The target is a CHRD domain-containing protein from Alphaproteobacteria, possibly just one domain of it. The site combines strands bearing histidines, a proline-rich loop and several acidic side chains, and the binder is a nanobody.

Target sequence: MSLPKLTTMAAAIAMLAAPAFAEQMMFTADLTPGAEVPPTDSSGSGSADVTVDTDAMTVSWTTTVEGLTGDPVAAHMHGPAEEGENAPPVIDMSDNLMEGSADITEEQIGQLQDGLLYVNVHTAQYPDGEVRGQLKAAE

Starting nanobody: QVQLQESGGGLVQPGGSLRLSCAASGSISGIKFGGWYRQPPGKQREWVATIDKSGIAFYADSVKGRFAISRDNAKNTVYLQMNDLKPEDTAVYYCNAEWSNGESWGQGTQVTVSS

Predicted starting complex, target first:
Amino acid sequence: MSLPKLTTMAAAIAMLAAPAFAEQMMFTADLTPGAEVPPTDSSGSGSADVTVDTDAMTVSWTTTVEGLTGDPVAAHMHGPAEEGENAPPVIDMSDNLMEGSADITEEQIGQLQDGLLYVNVHTAQYPDGEVRGQLKAAE
Amino acid sequence: QVQLQESGGGLVQPGGSLRLSCAASGSISGIKFGGWYRQPPGKQREWVATIDKSGIAFYADSVKGRFAISRDNAKNTVYLQMNDLKPEDTAVYYCNAEWSNGESWGQGTQVTVSS
Repeated sequence: MSLPKLTTMAAAIAMLAAPAFAEQMMFTADLTPGAEVPPTDSSGSGSADVTVDTDAMTVSWTTTVEGLTGDPVAAHMHGPAEEGENAPPVIDMSDNLMEGSADITEEQIGQLQDGLLYVNVHTAQYPDGEVRGQLKAAE
Repeated sequence: QVQLQESGGGLVQPGGSLRLSCAASGSISGIKFGGWYRQPPGKQREWVATIDKSGIAFYADSVKGRFAISRDNAKNTVYLQMNDLKPEDTAVYYCNAEWSNGESWGQGTQVTVSS
């Protein structure tokens, strides 16, 4: 009389780590003079595409601007704030406005998901900002 | 890690001025942001002012036009000049500095605006 233990064959399902798409979150902003606080009378406009990589804890962006009163002197993501409010800069885009990356925190990722970060582009004529837009989740 | 120490707080009359200093134990030339926050009695800490690496300054609406943030990289110090002080400016003032690899906070200095 043998009493073998019941061997449960657990199928080892190798769960491959999801590719970068499952770990990425995308946001966009339309940059307008009217979104500034107070609004500017600039003819400028722009857009920003922002990607968060939650494994690397990085944010990356591509930004276009046109019709500004001069070359940007600074650019940042600011927060936390809703439309119509000003907030501190929290991510520096100034050296790489067109395309760049920076480290981001879990708190800042949460603020992005809540629509509380905005992109602001500063010029010599508009040192408080010429064009601005809230970052919203991309569809 | 760089340590920060605030000084220059005290008791001042309404309409008066104070200058806060935030001395760093190391170089501030590489900071991304230097900042001042405050905690009024019984309230949460709130943002006051920020200066970026290029020296561009940003302010909360409640202090804009009255406060001025600046930095002196040679002295490794961030300043907050506070003018036209009001009783609602009474708080513990904290400085902070942020580098690419972390941030530091000071211990706070008390500012009391009372007649």

Nothing here comes from an experiment: all structures and effects on binding are a model's predictions. Residues are numbered sequentially along each chain, not by an antibody scheme. Changes are always in the binder, and each design is built on and compared with the reference, the best design so far.

## Design 1: positions 56 and 101

Binder Ile56, in CDR2, grazes target Val73, Ala74 and Pro127, while Asn101 in CDR3 has no lasting contact. What do I56W and N101R do?

The pair outperforms the start in silico and becomes the reference. Trp56 packs against all three target residues plus His122, whereas Arg101 finds no steady partner. The broad ring plausibly fills space that isoleucine leaves open, though neither change is tested alone.

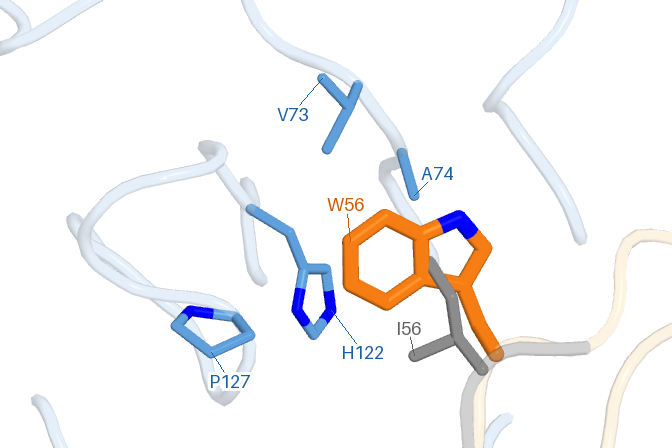
I56W beside target Val73, Ala74, His122 and Pro127, with the old side chain gray, the new one orange and the target blue. In every panel, a dashed line is a polar contact in that particular model; only those that persist from model to model count as bonds in the text.

## Design 2: positions 33, 52 and 58

In CDR1, Phe33 covers target His76 and Pro89 through Asp92. In CDR2, Asp52 hydrogen-bonds to target His76 near the like-charged Asp92, and Phe58 lies against target His76, His78, Pro89 and His122. How do F33D, D52E and F58V fare?

They underperform badly in silico, and the binder cannot be placed reliably. Losing both rings while adding acid near target Asp92 is a likely cause.

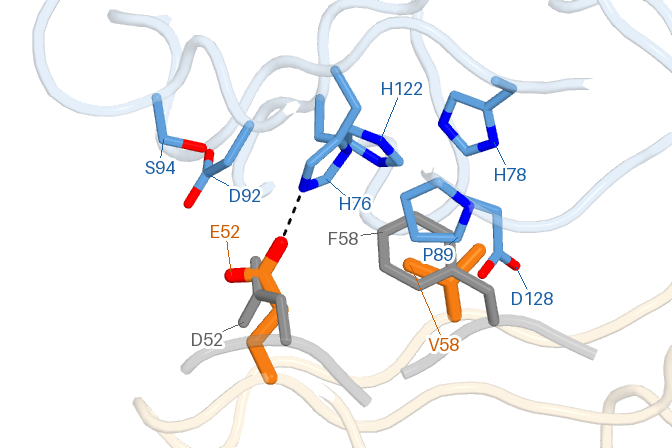
F58V and D52E with target His76, Pro89, Asp92 and His122.

## Design 3: three aromatic residues

Binder Phe33 and Phe58 share target His76 and Pro89, and Trp56 covers the patch around target Ala74. What follows from F33M, W56L and F58N?

This design falls far below the reference in silico. Met33 and Asn58 touch only target Pro89, and Leu56 loses target Val73, suggesting too little packing remains.

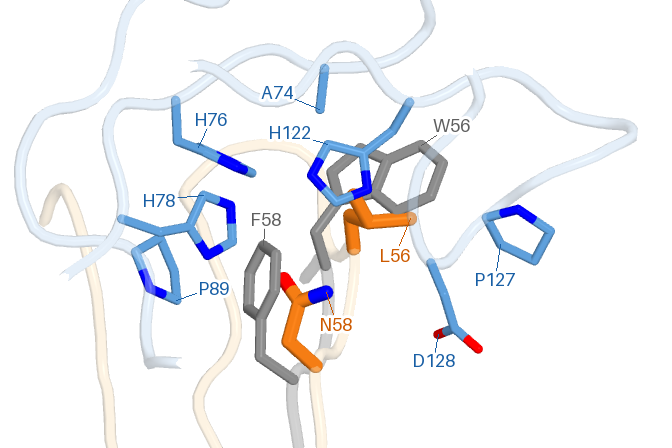
W56L and F58N with target Ala74, Pro89, His122 and Pro127.

## Design 4: CDR2 and position 100

Binder Asp52 and Phe58 meet target His76, Lys53 pairs with target Asp95, and Ser100 in CDR3 brushes target Asp103. What about D52T, K53R, F58Y and S100T?

In silico, the combination underperforms by a wide margin. Tyr58 hydrogen-bonds to target His76 and His122, Arg53 bridges to target Asp92 and Asp95, and Thr52 rests on target His76. Although binder Phe33 loses target Asp92, these contacts do not explain so large a drop.

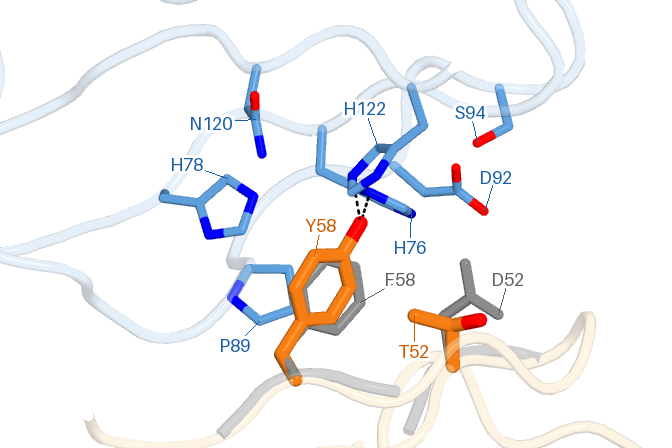
F58Y and D52T with target His76, His78, Asp92 and His122.

## Design 5: positions 33 and 52

Binder Phe33 spans target Pro89 to Asp92, and Asp52 bonds to target His76. What happens with F33H and D52N?

The result greatly underperforms in silico, with no trustworthy arrangement of the complex. Any relief from removing the acid may be outweighed by putting a polar ring on a largely nonpolar patch.

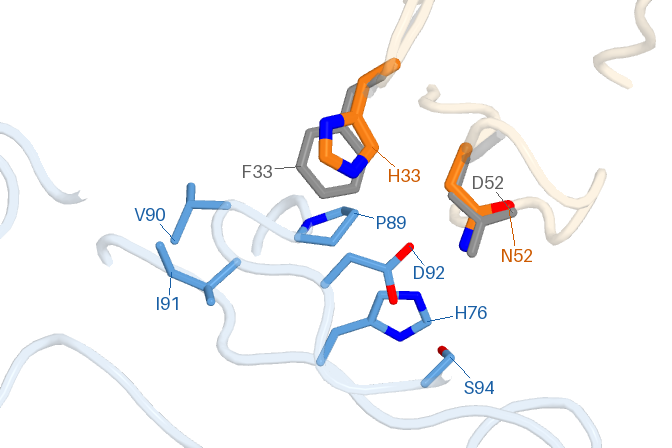
F33H and D52N, laid onto the reference pose, near target His76, Pro89 and Asp92.

## Design 6: positions 33, 50 and 53

Binder Phe33 and CDR2's Thr50 both touch target Pro89, while Lys53 forms a salt bridge with target Asp95. Where do F33V, T50D and K53L lead?

They underperform heavily in silico, leaving the binder's placement uncertain. A smaller side chain, an acid beside proline and a lost positive charge could each contribute.

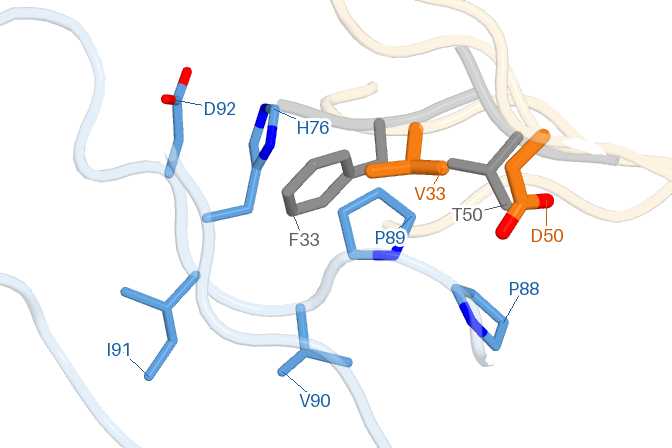
F33V and T50D with target Pro88, Pro89 and Val90.

## Design 7: along CDR2

Binder Thr50 and Phe58 meet target Pro89, and Trp56 and Phe58 meet target His122. How do T50L, W56M and F58T compare?

They roughly match the reference in silico and are not kept. Leu50 and Thr58 touch target Pro89, and Met56 holds target Val73, Ala74 and Pro127. New packing by framework Trp47 and Lys64, on target Asn86 and Asp128 respectively, may offset the lost histidine contacts.

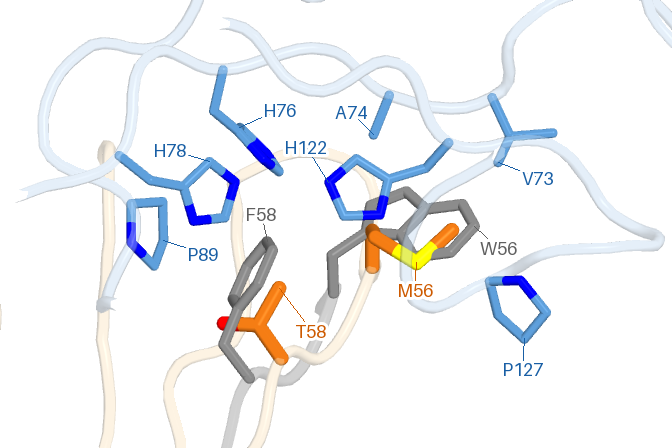
W56M and F58T with target Val73, Ala74, Pro89 and His122.

## Design 8: all three CDRs

Binder Phe33 and Thr50 rest on target Pro89, Asp52 bonds to target His76, and Ser100 skims target Asp103. What do F33H, T50P, D52N and S100Y bring?

The design severely underperforms in silico and has no dependable pose. It contains both changes of design 5, which may be explanation enough.

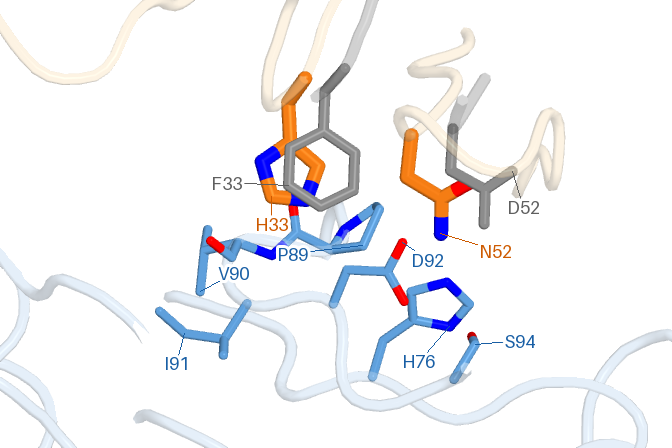
F33H and D52N, overlaid on the reference pose, with target His76, Val90 and Asp92.

## Design 9: positions 32, 58, 98 and 100

Binder Phe58 sits among the target's histidines and Ser100 grazes target Asp103, while the binder's Lys32 and Glu98 lack steady partners. What is the effect of K32Q, F58E, E98Q and S100G?

Together they outperform the reference in silico, and all four carry forward. Glu58 hydrogen-bonds to target His76 and His122 and still touches Pro89. Gln98 brushes target Val90, and binder Arg101 gains target Ile104. A carboxylate suits histidine partners, but Tyr58 bonds to the same pair in design 4, so these bonds alone cannot take the credit.

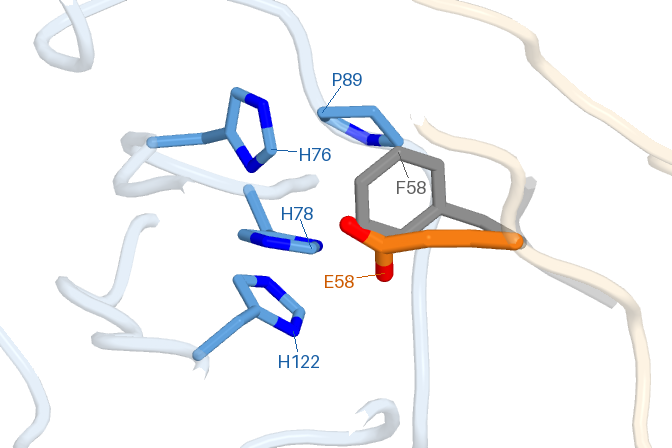
F58E with target His76, His78, Pro89 and His122.

## Design 10: positions 57 and 102

Neither Ala57 in CDR2 nor Gly102 in CDR3 keeps contact with the target. Do A57I and G102S matter?

In silico they come out about level, so the reference stands. Neither new side chain engages the target. Binder Asp52 and Glu58 lose their hydrogen bonds to target His76, apparently at little cost.

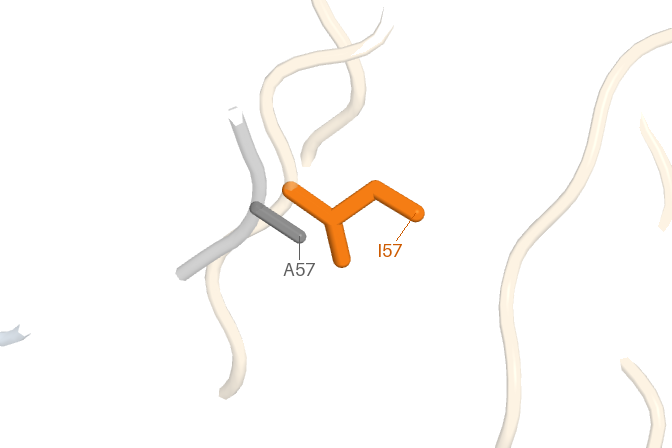
A57I, with no target residue near enough to draw.

## Design 11: CDR1 and CDR2

Binder Phe33, Asp52 and Glu58 all meet target His76, and Trp56 lies against target His122 and its neighbours. How does the site take F33L, D52N, W56I and E58M?

The design underperforms sharply in silico, and no convincing complex emerges. Giving up two rings and the glutamate's hydrogen bonds probably removes too much at once.

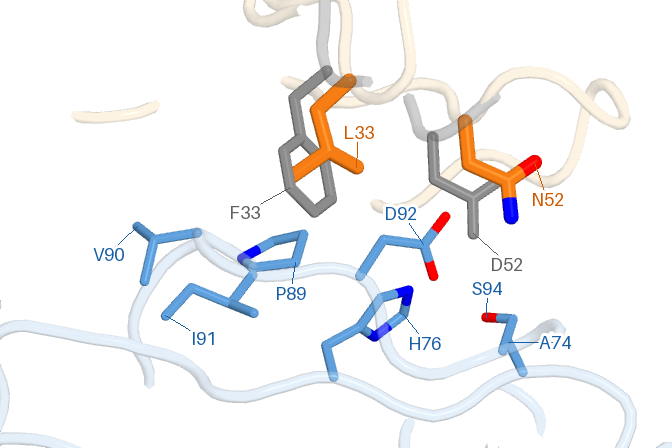
F33L and D52N with target His76, Pro89, Val90 and Asp92.

## Design 12: positions 52, 56 and 101

Binder Asp52 bonds to target His76, Trp56 covers the target's Ala74 patch, and Arg101 now lies along target Met57 and Asp103 to Thr105. What comes of D52Y, W56M and R101N?

They strongly underperform in silico. Tyr52 packs against target His76 and Pro89, but Met56 keeps only target His122 and Asn101 hardly reaches target Asp103. Binder Glu58 loses its partners and sits near the like-charged target Asp128, perhaps because the bulky tyrosine shifts CDR2.

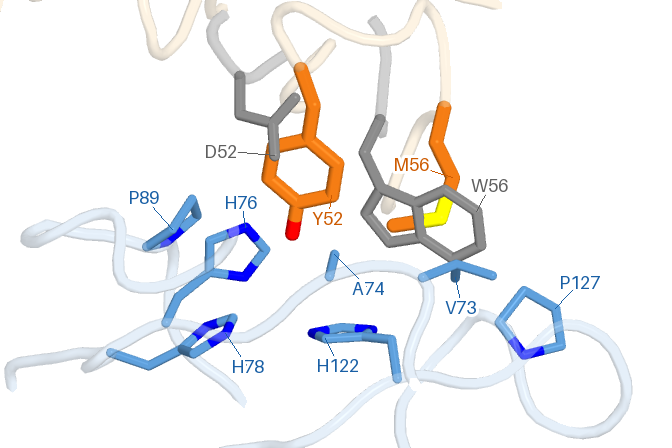
W56M and D52Y with target Ala74, His76, Pro89 and His122.

## Design 13: leucine and proline

Binder Phe33 still covers target His76 and Pro89 to Asp92, with Asp52 bonded to that histidine. What if the changes are F33L and D52P?

This pair underperforms in silico. Leu33 holds only target Val90, and Pro52 touches target Asp92. New hydrogen bonds, from binder Ser54 to target Asp92 and binder Gln98 to target Gln108, seem not to make up the difference.

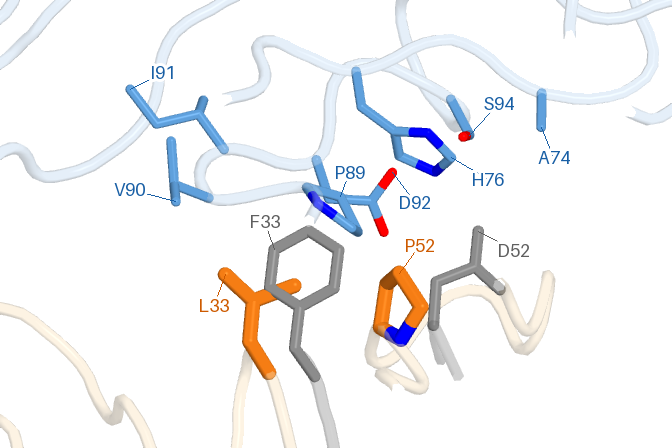
F33L and D52P with target His76, Val90 and Asp92.

## Design 14: leucine and threonine

From those same contacts around target His76, how do F33L and D52T do?

They too underperform in silico. Leu33 reaches target Pro89 and Val90, Thr52 only skims target His76 and Asp92, and binder Trp56 loses target Pro127. The shared F33L is a suspect, though it is never isolated.

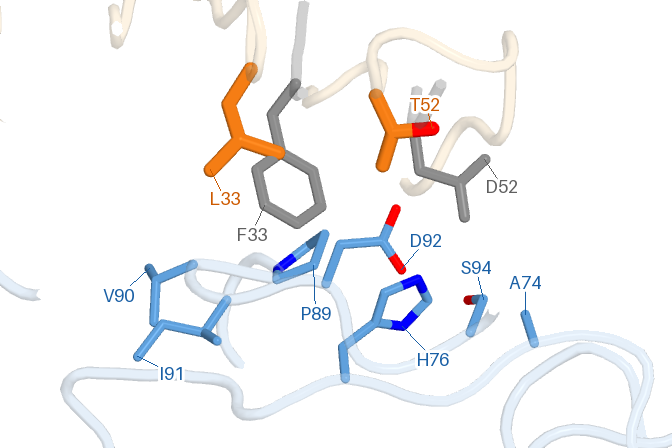
F33L and D52T with target His76, Pro89, Val90 and Asp92.

## Design 15: positions 33 and 100

Binder Phe33 reaches from target His76 to Asp92, while Gly100 just grazes target Asp103. What do F33H and G100Y yield?

The design underperforms markedly in silico. His33 keeps target Pro89 to Ile91 but loses His76 and Asp92. Tyr100 bonds to the backbone of target Ala56 and packs against Asp103, while binder Arg101 loses target Asp103 and Ile104. Either the polar ring or a displaced arginine could be responsible.

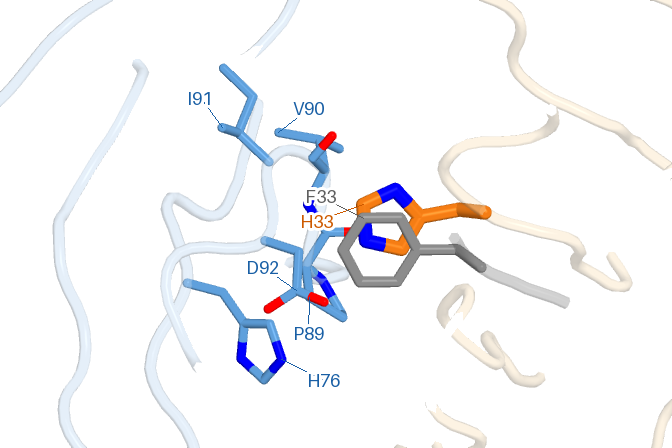
F33H with target His76 and Pro89 through Asp92.

## Design 16: positions 50 and 56

Binder Thr50 touches target Pro89, and Trp56 covers target Val73, Ala74, His122 and Pro127. Where do T50N and W56L land?

They about tie in silico, and the reference stays. Asn50 keeps target Pro89, Leu56 retains only target His122, and binder Glu58 loses its hydrogen bonds and packing. The contacts do not explain why this costs so little.

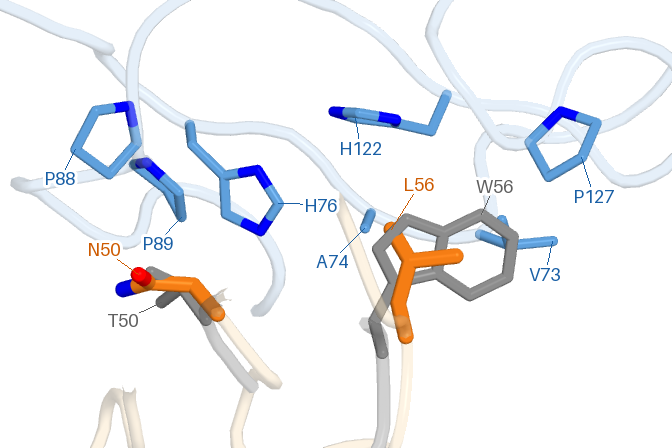
W56L and T50N with target Ala74, Pro89, His122 and Pro127.

## Design 17: positions 33, 52 and 53

Binder Phe33 packs against target Asp92, Asp52 lies near it, and Lys53 now only brushes it. What happens with F33Y, D52E and K53Y?

In silico they underperform by a long way, without a reliable pose. An added hydroxyl and a longer acid may fit poorly here, but the changes cannot be separated.

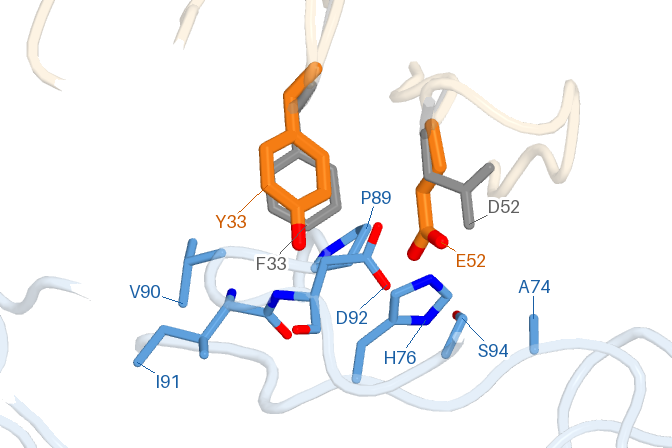
F33Y and D52E, placed on the reference pose, with target His76, Pro89 and Asp92.

## Design 18: positions 52, 57 and 102

Binder Asp52 bonds to target His76 beside the negative Asp92, while the binder's Ala57 and Gly102 have no steady contacts. What do D52L, A57I and G102S do?

They outperform the reference in silico, and all three are kept. Leu52 packs against target His76, Pro89 and Asp92, as binder Phe33 withdraws to target Val90. Ser102 grazes target Thr105, and binder Gln98 gains target Thr105 and Gln108. Since A57I and G102S make little difference in design 10, the gain points to D52L in this setting. Leucine probably replaces charge repulsion with well-fitted packing; other uncharged residues here appear only in designs that underperform, always alongside further changes.

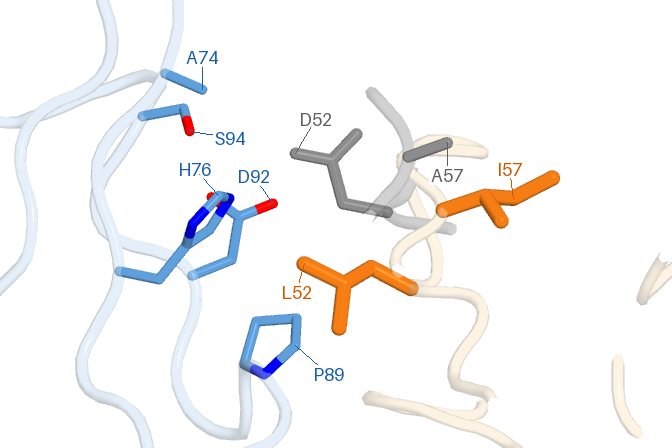
D52L and A57I with target His76, Pro89 and Asp92.

## What the predictions favor

Design 18 is the best overall, far outperforming the start in silico with a confidently predicted interface.

Its sequence: QVQLQESGGGLVQPGGSLRLSCAASGSISGIQFGGWYRQPPGKQREWVATILKSGWIEYADSVKGRFAISRDNAKNTVYLQMNDLKPEDTAVYYCNAQWGRSESWGQGTQVTVSS

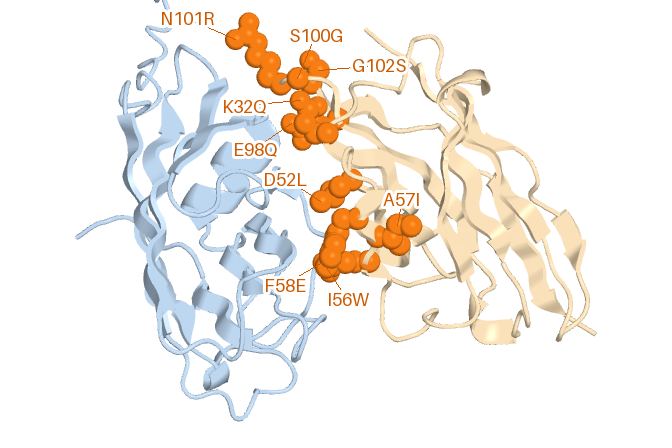
The final complex, with the target pale blue, the binder pale orange and side chains that differ from the start as orange spheres.

The predictions favor nonpolar packing around target His76 and the Ala87 to Val90 stretch, supplied by binder Phe33, Trp47, Thr50 and Leu52. Binder Trp56 extends that surface to target Ala74 and His122, although methionine and leucine there each appear in a design that holds level. Binder position 58 accepts several side chains that reach target Pro89, and its glutamate ends up packing there without the histidine bonds.

Around this core, the modelled interface uses a positive Lys64 against target Asp128, a neutral, polar Gln98 against target Thr105 and Gln108, and a long Arg101 against target Met57. One possible repulsion remains, between binder Glu103 and target Glu107.

The predictions argue for keeping binder Phe33, since every design replacing it underperforms, though none changes it alone. They also argue against an acid at binder position 52 beside target Asp92, and against treating extra hydrogen bonds or salt bridges as a sure gain.